# Side-chain preferences of a minibinder against a Bacteroidota lipocalin family protein

A lone lysine stood out at the binding site of the target, a lipocalin family protein from Bacteroidota, placing a positive charge on a stretch of β-sheet otherwise rich in valine, alanine and isoleucine. Variants of a 64-residue minibinder were ranked against this site. All structures and binding outcomes described here came from computation, and none was measured experimentally.

Target sequence: MKKTLLILLAFPVLFFTSCSGDDDSAPPIETTSLFGTWDLDYYIQNNDVIENISCNDQITYNFTNTKTYTKTTFAGEGSTRCVVAVIVNGTWENLGDNQFRLTPNGSSSNQNLTITFLDSFRKFSIKYNTNFTEVYAKRN

Starting binder sequence: QKFKKLRASYIDGVITVVDLEDNDKPVEVKEVKPLADNLMSFRVGGFKITIGKGITFDVQVLVN

Predicted structure:
Amino acid sequence: MKKTLLILLAFPVLFFTSCSGDDDSAPPIETTSLFGTWDLDYYIQNNDVIENISCNDQITYNFTNTKTYTKTTFAGEGSTRCVVAVIVNGTWENLGDNQFRLTPNGSSSNQNLTITFLDSFRKFSIKYNTNFTEVYAKRN
Amino acid sequence: QKFKKLRASYIDGVITVVDLEDNDKPVEVKEVKPLADNLMSFRVGGFKITIGKGITFDVQVLVN
Repeated sequence: MKKTLLILLAFPVLFFTSCSGDDDSAPPIETTSLFGTWDLDYYIQNNDVIENISCNDQITYNFTNTKTYTKTTFAGEGSTRCVVAVIVNGTWENLGDNQFRLTPNGSSSNQNLTITFLDSFRKFSIKYNTNFTEVYAKRN
Repeated sequence: QKFKKLRASYIDGVITVVDLEDNDKPVEVKEVKPLADNLMSFRVGGFKITIGKGITFDVQVLVN
């Protein structure tokens, strides 16, 4: 098998397989892709897709490269000019296998979320269970 | 705009909220409803908060 495609495709894989002292490997793309600000785009509840997110339903996440996050929810009439109403701050960690751990400040426990990136990392979903999924879009 | 620091918990099927700025006085919780298994929503001061089962966390809520 002289396709040596393995050599070109394996440069990153070979880095993974030489694990001795490789604590300097780049973070997973899911970690670096999460950085930034994300707005709730739609959610799925009991198979109903809800796309017209009012201010009262809007959620924004900000994830930093220092492993902190802010979750913000809003109030207001309609879907524009929303007022910040509820703020949660905490820390986050990528556990691998689409699992992320969010630890709100003041918490003695944490929350593991199933986060799956979509649309070439321009969106991600949080699946809480089979009946409730939120989808977020990256803010420009 | 003014925000108040609260602590919310969902322990043993009960949602409680206390005012961290007023000696942990209980805060009224309204409109408790399930969003999904082990995920609840409720309102404080007219504003929606969501909480997972077994979670306690600090939250800032708009007041006037």

In the starting model, strand 6 of the binder formed backbone hydrogen bonds with target Ala85 and Ile87 and with the loop bearing Asn105, Ser107 and Ser109. Binder strands 1, 3, 4 and 5 supplied further contacts. Each design carried one mutation and was compared with the incumbent, the best design up to that point. Mutations always refer to the binder.

## Margins of the site and the paired strands

The first design carried p.Arg7Pro in strand 1, where the arginine had only grazed target Gly106. It was predicted to diminish binding sharply, and the starting design was retained. No reliable bound arrangement emerged. Since the original contact was so light, the likelier cause was damage to the strand, as proline lacks an amide hydrogen and restricts the backbone.

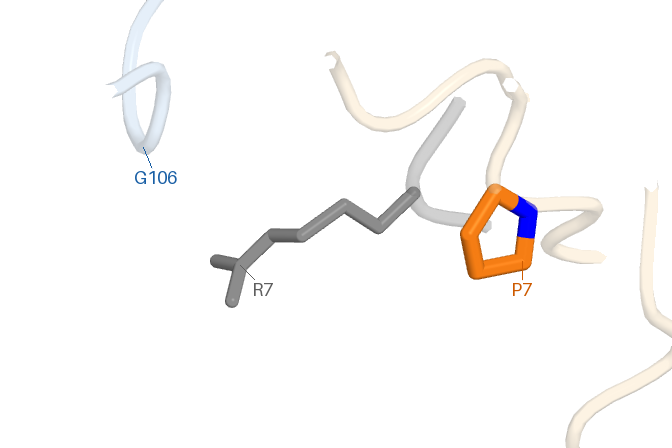
Close-up of p.Arg7Pro near target Gly106, with the old side chain in gray, the new one in orange and the target in blue. Throughout, dashed lines are the polar contacts of just the one model drawn; the text counts only contacts that most of the models share.

Binder Lys48, in strand 5, lay at the fringe of target Asp57, Thr73 and Val86 before p.Lys48Arg. Although it preserved the charge, the mutation was expected to reduce affinity greatly and was dropped. The binder could not be placed with confidence. The broad guanidinium group may have fitted poorly where a slender lysine was accommodated.

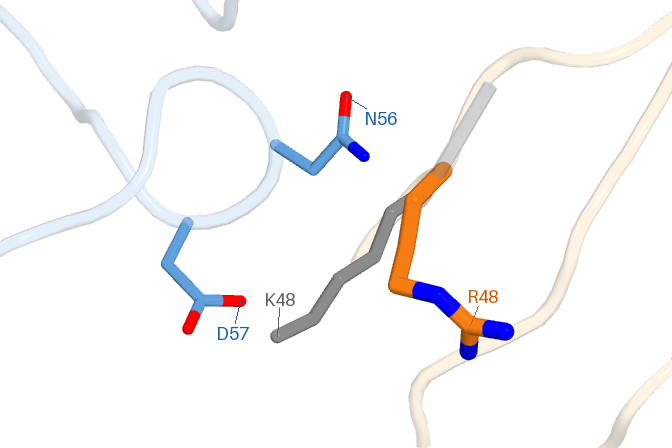
The p.Lys48Arg mutation beside target Asn56 and Asp57.

In strand 6, p.Val61Tyr replaced a valine that had brushed target Ala85 and Val86. Predicted binding fell steeply, so the incumbent stood. The modelled complex was too uncertain to yield contacts, but a phenol ring was plausibly too large for a position so near the paired backbones.

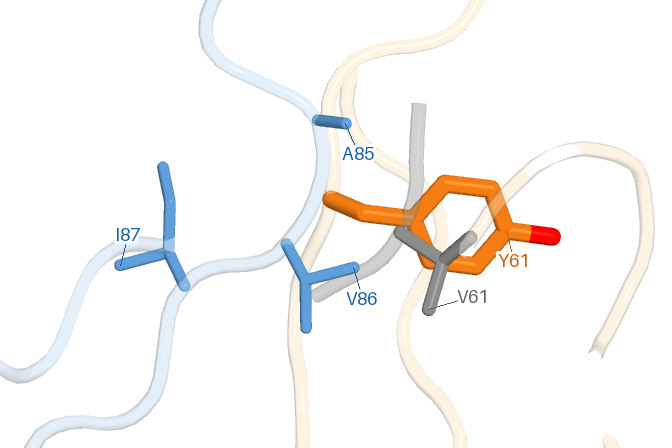
The p.Val61Tyr variant laid onto the earlier pose, with target Ala85, Val86 and Ile87.

The mutation p.Ile49Val removed a methyl group from a strand 5 residue that rested against target Val86. This design was expected to enhance affinity and became the incumbent. Binder Val49 still met target Val86, so the contacts alone did not explain the gain. Valine kept the β-branching that suits a strand and perhaps settled more easily into the available space.

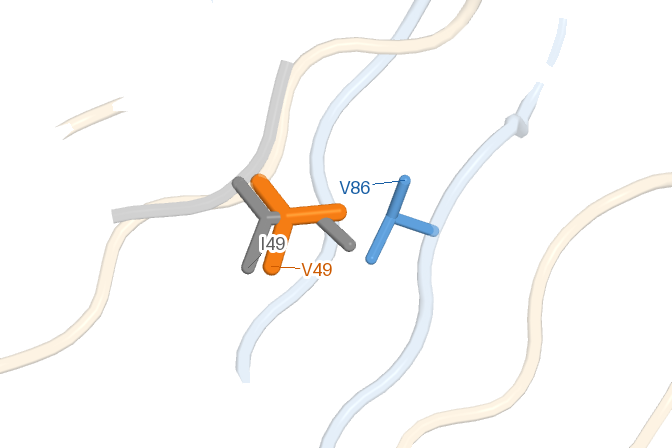
The p.Ile49Val mutation against target Val86.

## The hydrophobic face of the target sheet

With binder Val49 in place, p.Phe47Met altered a strand 5 residue whose ring had covered target Ala75 and Ala85. The change was predicted to diminish binding severely and was not kept. It left no dependable model of the complex. Alanines make a shallow, nonpolar surface, which a flat, rigid ring probably covered better than a flexible thioether chain could.

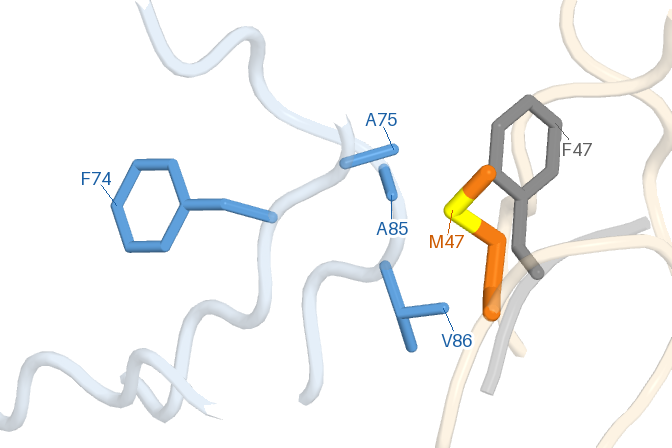
The p.Phe47Met mutation among target Phe74, Ala75, Ala85 and Val86.

Binder Leu62, in strand 6, both touched target Ala85 and shared a backbone hydrogen bond with it. Its replacement, p.Leu62Tyr, was expected to reduce affinity markedly, and leucine stayed. The tyrosine preserved both interactions, but binder Phe3 lost its own contact with target Ala85. The larger ring may therefore have disturbed the packing of its neighbours.

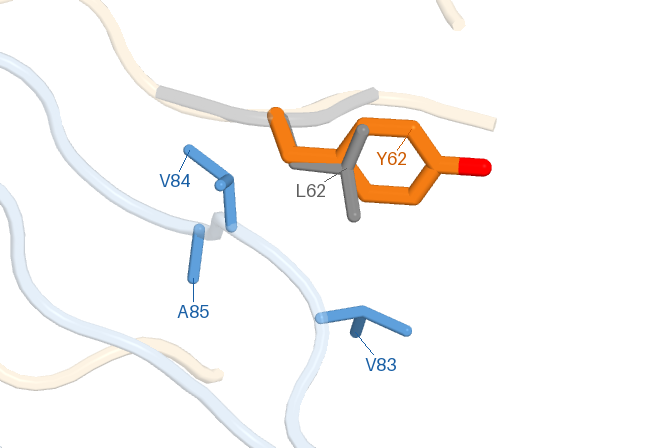
The p.Leu62Tyr mutation alongside target Val83, Val84 and Ala85.

The next design introduced p.Val61Phe at a strand 6 valine that, in the incumbent, sat against target Val86. A large loss of affinity was predicted, and the design was set aside. Its position on the target was unresolved. Because phenylalanine fared like tyrosine here, aromatic bulk or the loss of β-branching seemed a better explanation than the tyrosine hydroxyl.

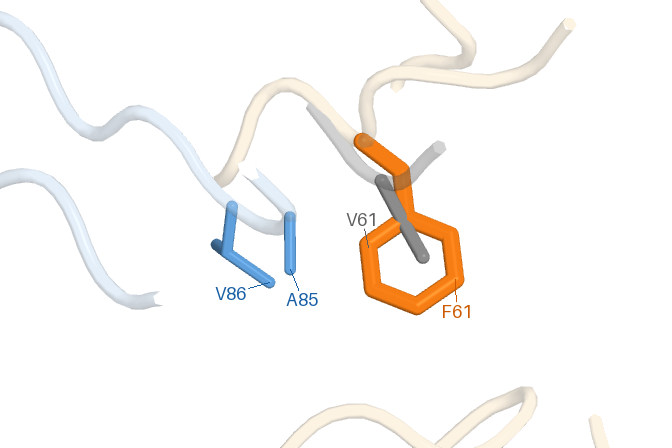
The p.Val61Phe mutation next to target Ala85 and Val86.

With p.Phe47Leu, a branched aliphatic side chain took the place of the ring lying over target Ala75 and Ala85. Binding was predicted to diminish greatly, leaving the incumbent unchanged. No trustworthy docking geometry was obtained. Together with the methionine result, this suggested that hydrophobicity was insufficient and that the breadth of the ring mattered.

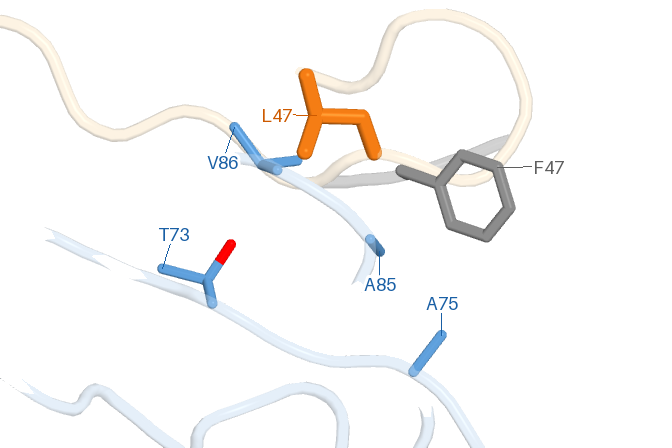
The p.Phe47Leu variant laid onto the earlier pose, with target Thr73, Ala75, Ala85 and Val86.

In strand 4, p.Leu39Val shortened a side chain nestled against target Tyr128 and Phe132. It was expected to reduce affinity and was not carried forward. The valine no longer reached either ring and merely skimmed target Ile7. Elsewhere, binder Thr50 lost its hydrogen bond to target Lys71, and binder Ile55 parted from target Ser109. The reach of leucine to the aromatic pair may have helped seat the whole binder.

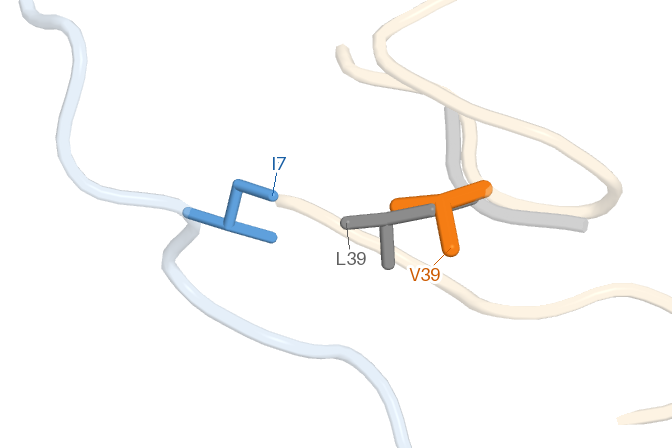
The p.Leu39Val mutation near target Ile7, with the earlier binder laid onto the new pose.

Another design, p.Leu62Phe, exchanged the strand 6 leucine that contacted target Ala85 and paired with its backbone. Modelled binding was much diminished, and the mutation was discarded. The binding mode could not be established. Both aromatic replacements had now ranked far below leucine, which pointed to ring size or shape more than to polarity.

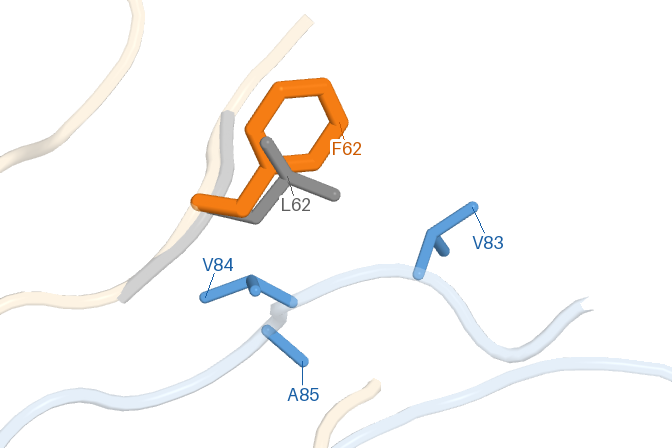
The p.Leu62Phe mutation with target Val83, Val84 and Ala85.

Binder Phe3 extended from strand 1 across target Val84, Ala85 and Ile87, and p.Phe3Lys substituted a charged chain for it. This was expected to reduce affinity drastically, so phenylalanine was retained. The prediction settled on no convincing complex. Lysine presumably covered the nonpolar patch poorly, and burying its charge there would have been costly.

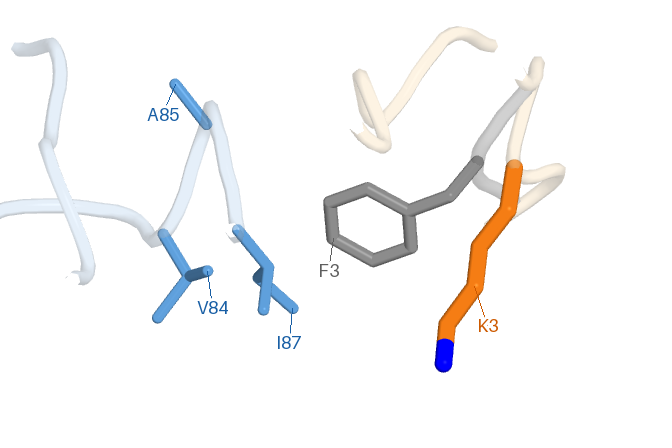
The p.Phe3Lys mutation over target Val84, Ala85 and Ile87.

## The surroundings of target Lys71 and the loop after Pro104

The mutation p.Thr50Tyr enlarged the strand 5 residue that had been hydrogen-bonded to target Lys71. It was predicted to boost binding, and Tyr50 joined Val49 in the incumbent. The original hydrogen bond disappeared, but the ring lay against target Ile59 and Thr73, while binder Lys48 gained a backbone hydrogen bond to target Thr73. The wider contact surface apparently outweighed the polar interaction that was given up.

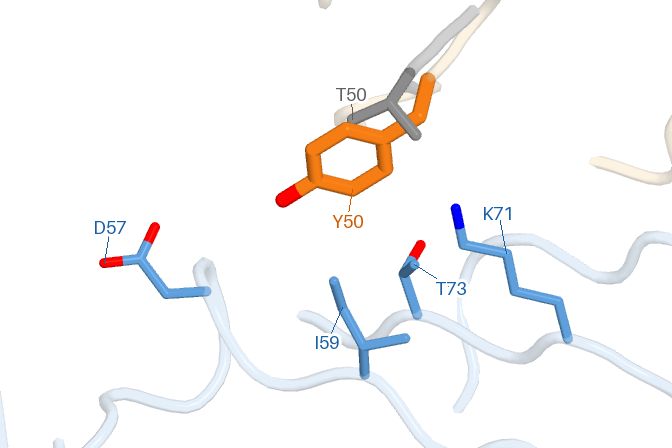
The p.Thr50Tyr mutation among target Asp57, Ile59, Lys71 and Thr73.

In strand 6, p.Ile55Val trimmed a side chain that leaned on target loop residues Ser109 and Asn110. Affinity was expected to be reduced, and isoleucine remained. Valine made only glancing contact with target Pro104 and Ser109. The same exchange had been favored at binder position 49, but here the extra methyl group seemed necessary to reach the loop.

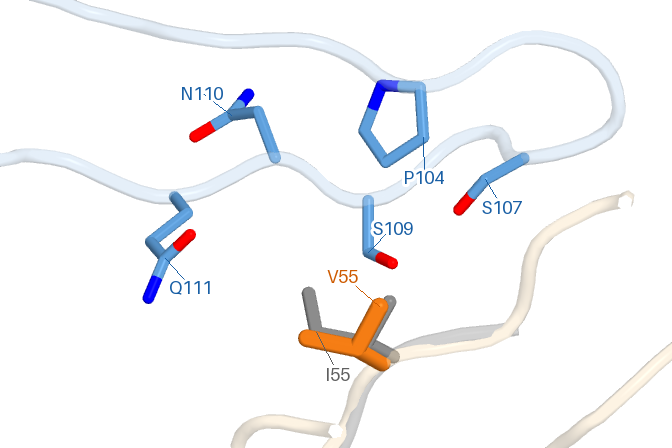
The p.Ile55Val mutation beside target Pro104, Ser107, Ser109, Asn110 and Gln111.

Binder Val59, also in strand 6, was in contact with target Val88 before p.Val59Ser. The design was predicted to diminish binding strongly and did not displace the incumbent. Its placement on the target was unreliable. Serine is smaller, more polar and less inclined to form strands, so it probably weakened both the nonpolar contact and the adjoining backbone pairing.

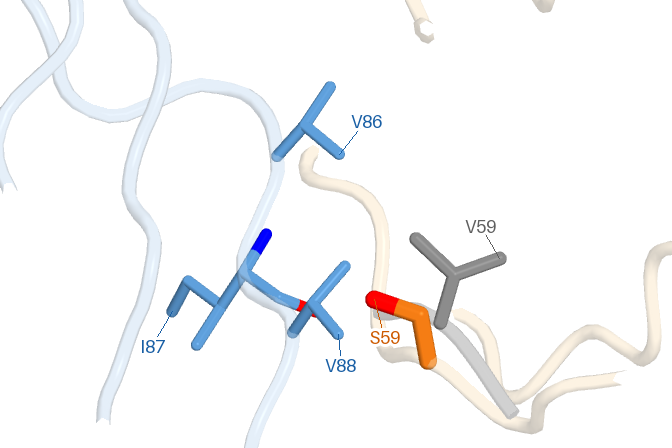
The p.Val59Ser variant laid onto the earlier pose, with target Val86, Ile87 and Val88.

The next mutation, p.Thr56His, affected a strand 6 residue linked to target Ser107 by a backbone hydrogen bond. It was expected to reduce affinity and was left out. Histidine kept that bond, added one to the backbone of target Gly106 and touched target Ser108, so the contacts did not account for the decline. One possibility was that the strand preference of threonine was worth more than the added loop interactions.

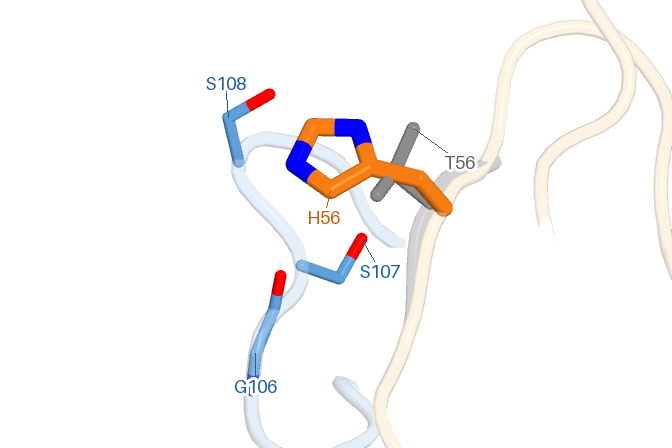
The p.Thr56His mutation with target Gly106, Ser107 and Ser108.

With p.Phe57Gln, a polar amide replaced the strand 6 ring that had bridged target Val88 and Pro104. The mutation was expected to enhance affinity, and Gln57 was carried forward with Val49 and Tyr50. Glutamine maintained both contacts, and binder Ile55 now rested on target Pro104 as well. Its methylene groups may have supplied enough packing, while its slimmer, polar end better suited the neighbouring loop.

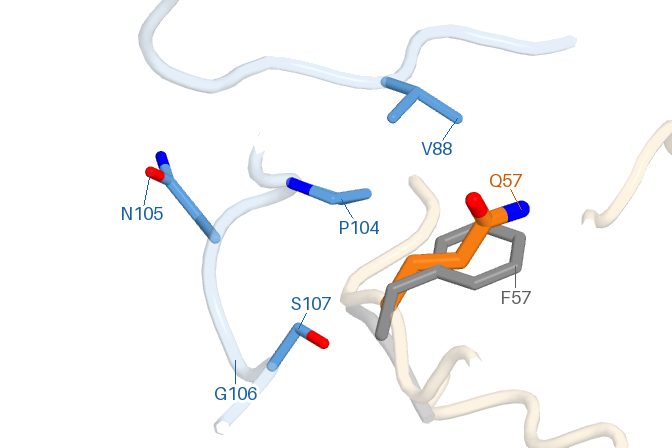
The p.Phe57Gln mutation near target Val88, Pro104, Asn105, Gly106 and Ser107.

That glutamine, lying against target Val88 and Pro104, was in turn changed by p.Gln57Arg. Predicted binding was greatly diminished, and glutamine was kept. The binder adopted a different pose, in which the arginine had no consistent partner on the target. A long, charged side chain was probably ill suited to a spot that had accommodated neutral phenylalanine and glutamine.

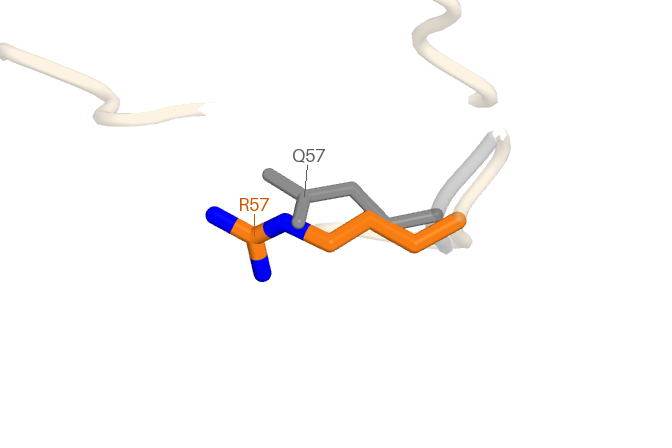
The p.Gln57Arg mutation, with the earlier binder laid onto the new pose.

In strand 5, p.Tyr50Pro replaced a ring that by then contacted target Ile59, Lys71 and Thr73. It was predicted to diminish binding, and the incumbent held. Proline made only marginal contact with target Lys71. Binder Lys48 lost its hydrogen bonds with target Asn56 and Thr73, and binder Phe3 left target Ala85. New contacts from binder Ala36 to target Phe132 and from binder Thr56 to target Ser107 evidently did not compensate. Loss of the ring and distortion of the strand were both plausible causes.

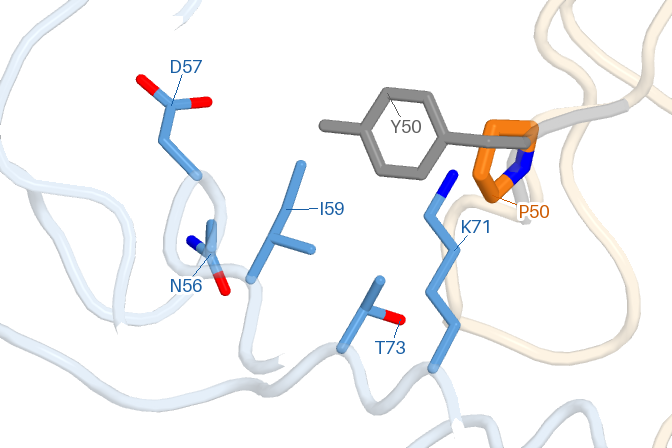
The p.Tyr50Pro mutation among target Asn56, Asp57, Ile59, Lys71 and Thr73.

## The interface as a whole

The best design overall combined p.Ile49Val, p.Thr50Tyr and p.Phe57Gln. Together these were predicted to boost binding greatly over the starting design, and the interface was modelled with confidence.

Final binder sequence: QKFKKLRASYIDGVITVVDLEDNDKPVEVKEVKPLADNLMSFRVGGFKVYIGKGITQDVQVLVN

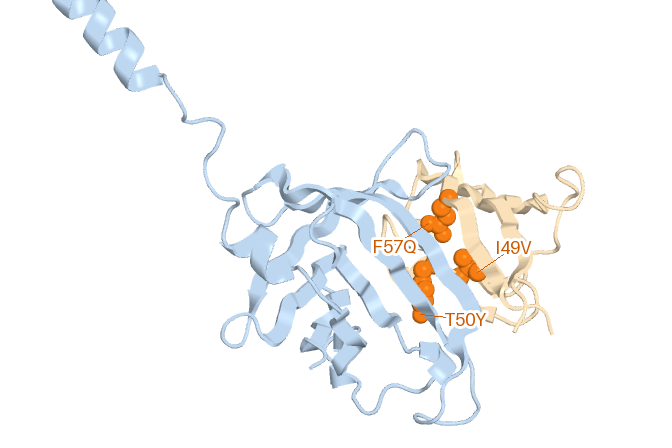
The whole final complex, with the target in pale blue, the binder in pale orange and the side chains that differ from the start as orange spheres.

The predictions favored a binder anchored by backbone pairing, with its Thr56, Asp58, Gln60 and Leu62 bonded to target Ser107, Asn105, Ile87 and Ala85, respectively. Around this pairing, they preferred compact aliphatic side chains: valines at binder positions 49 and 61 against target Val86, valine at 59 against target Val88, and leucine at 62. Longer reach was favored at binder Leu39, facing target Tyr128 and Phe132, and at binder Ile55, facing the loop.

Aromatic rings were preferred where there was a surface to cover, with binder Phe3 over target Val84, Ala85 and Ile87, binder Phe47 over target Ala75 and Ala85, and binder Tyr50 over target Ile59, Lys71 and Thr73. Among polar residues, the predictions favored threonine at binder position 56, neutral glutamine at 57, and lysine at 48, which formed a salt bridge with target Asp57 in the final model. The binder changes they disfavored were proline at strand positions 7 and 50, aromatic bulk at 61 and 62, loss of the rings at 3 and 47, shorter side chains at 39 and 55, serine at 59, histidine at 56, and arginine at 48 or 57.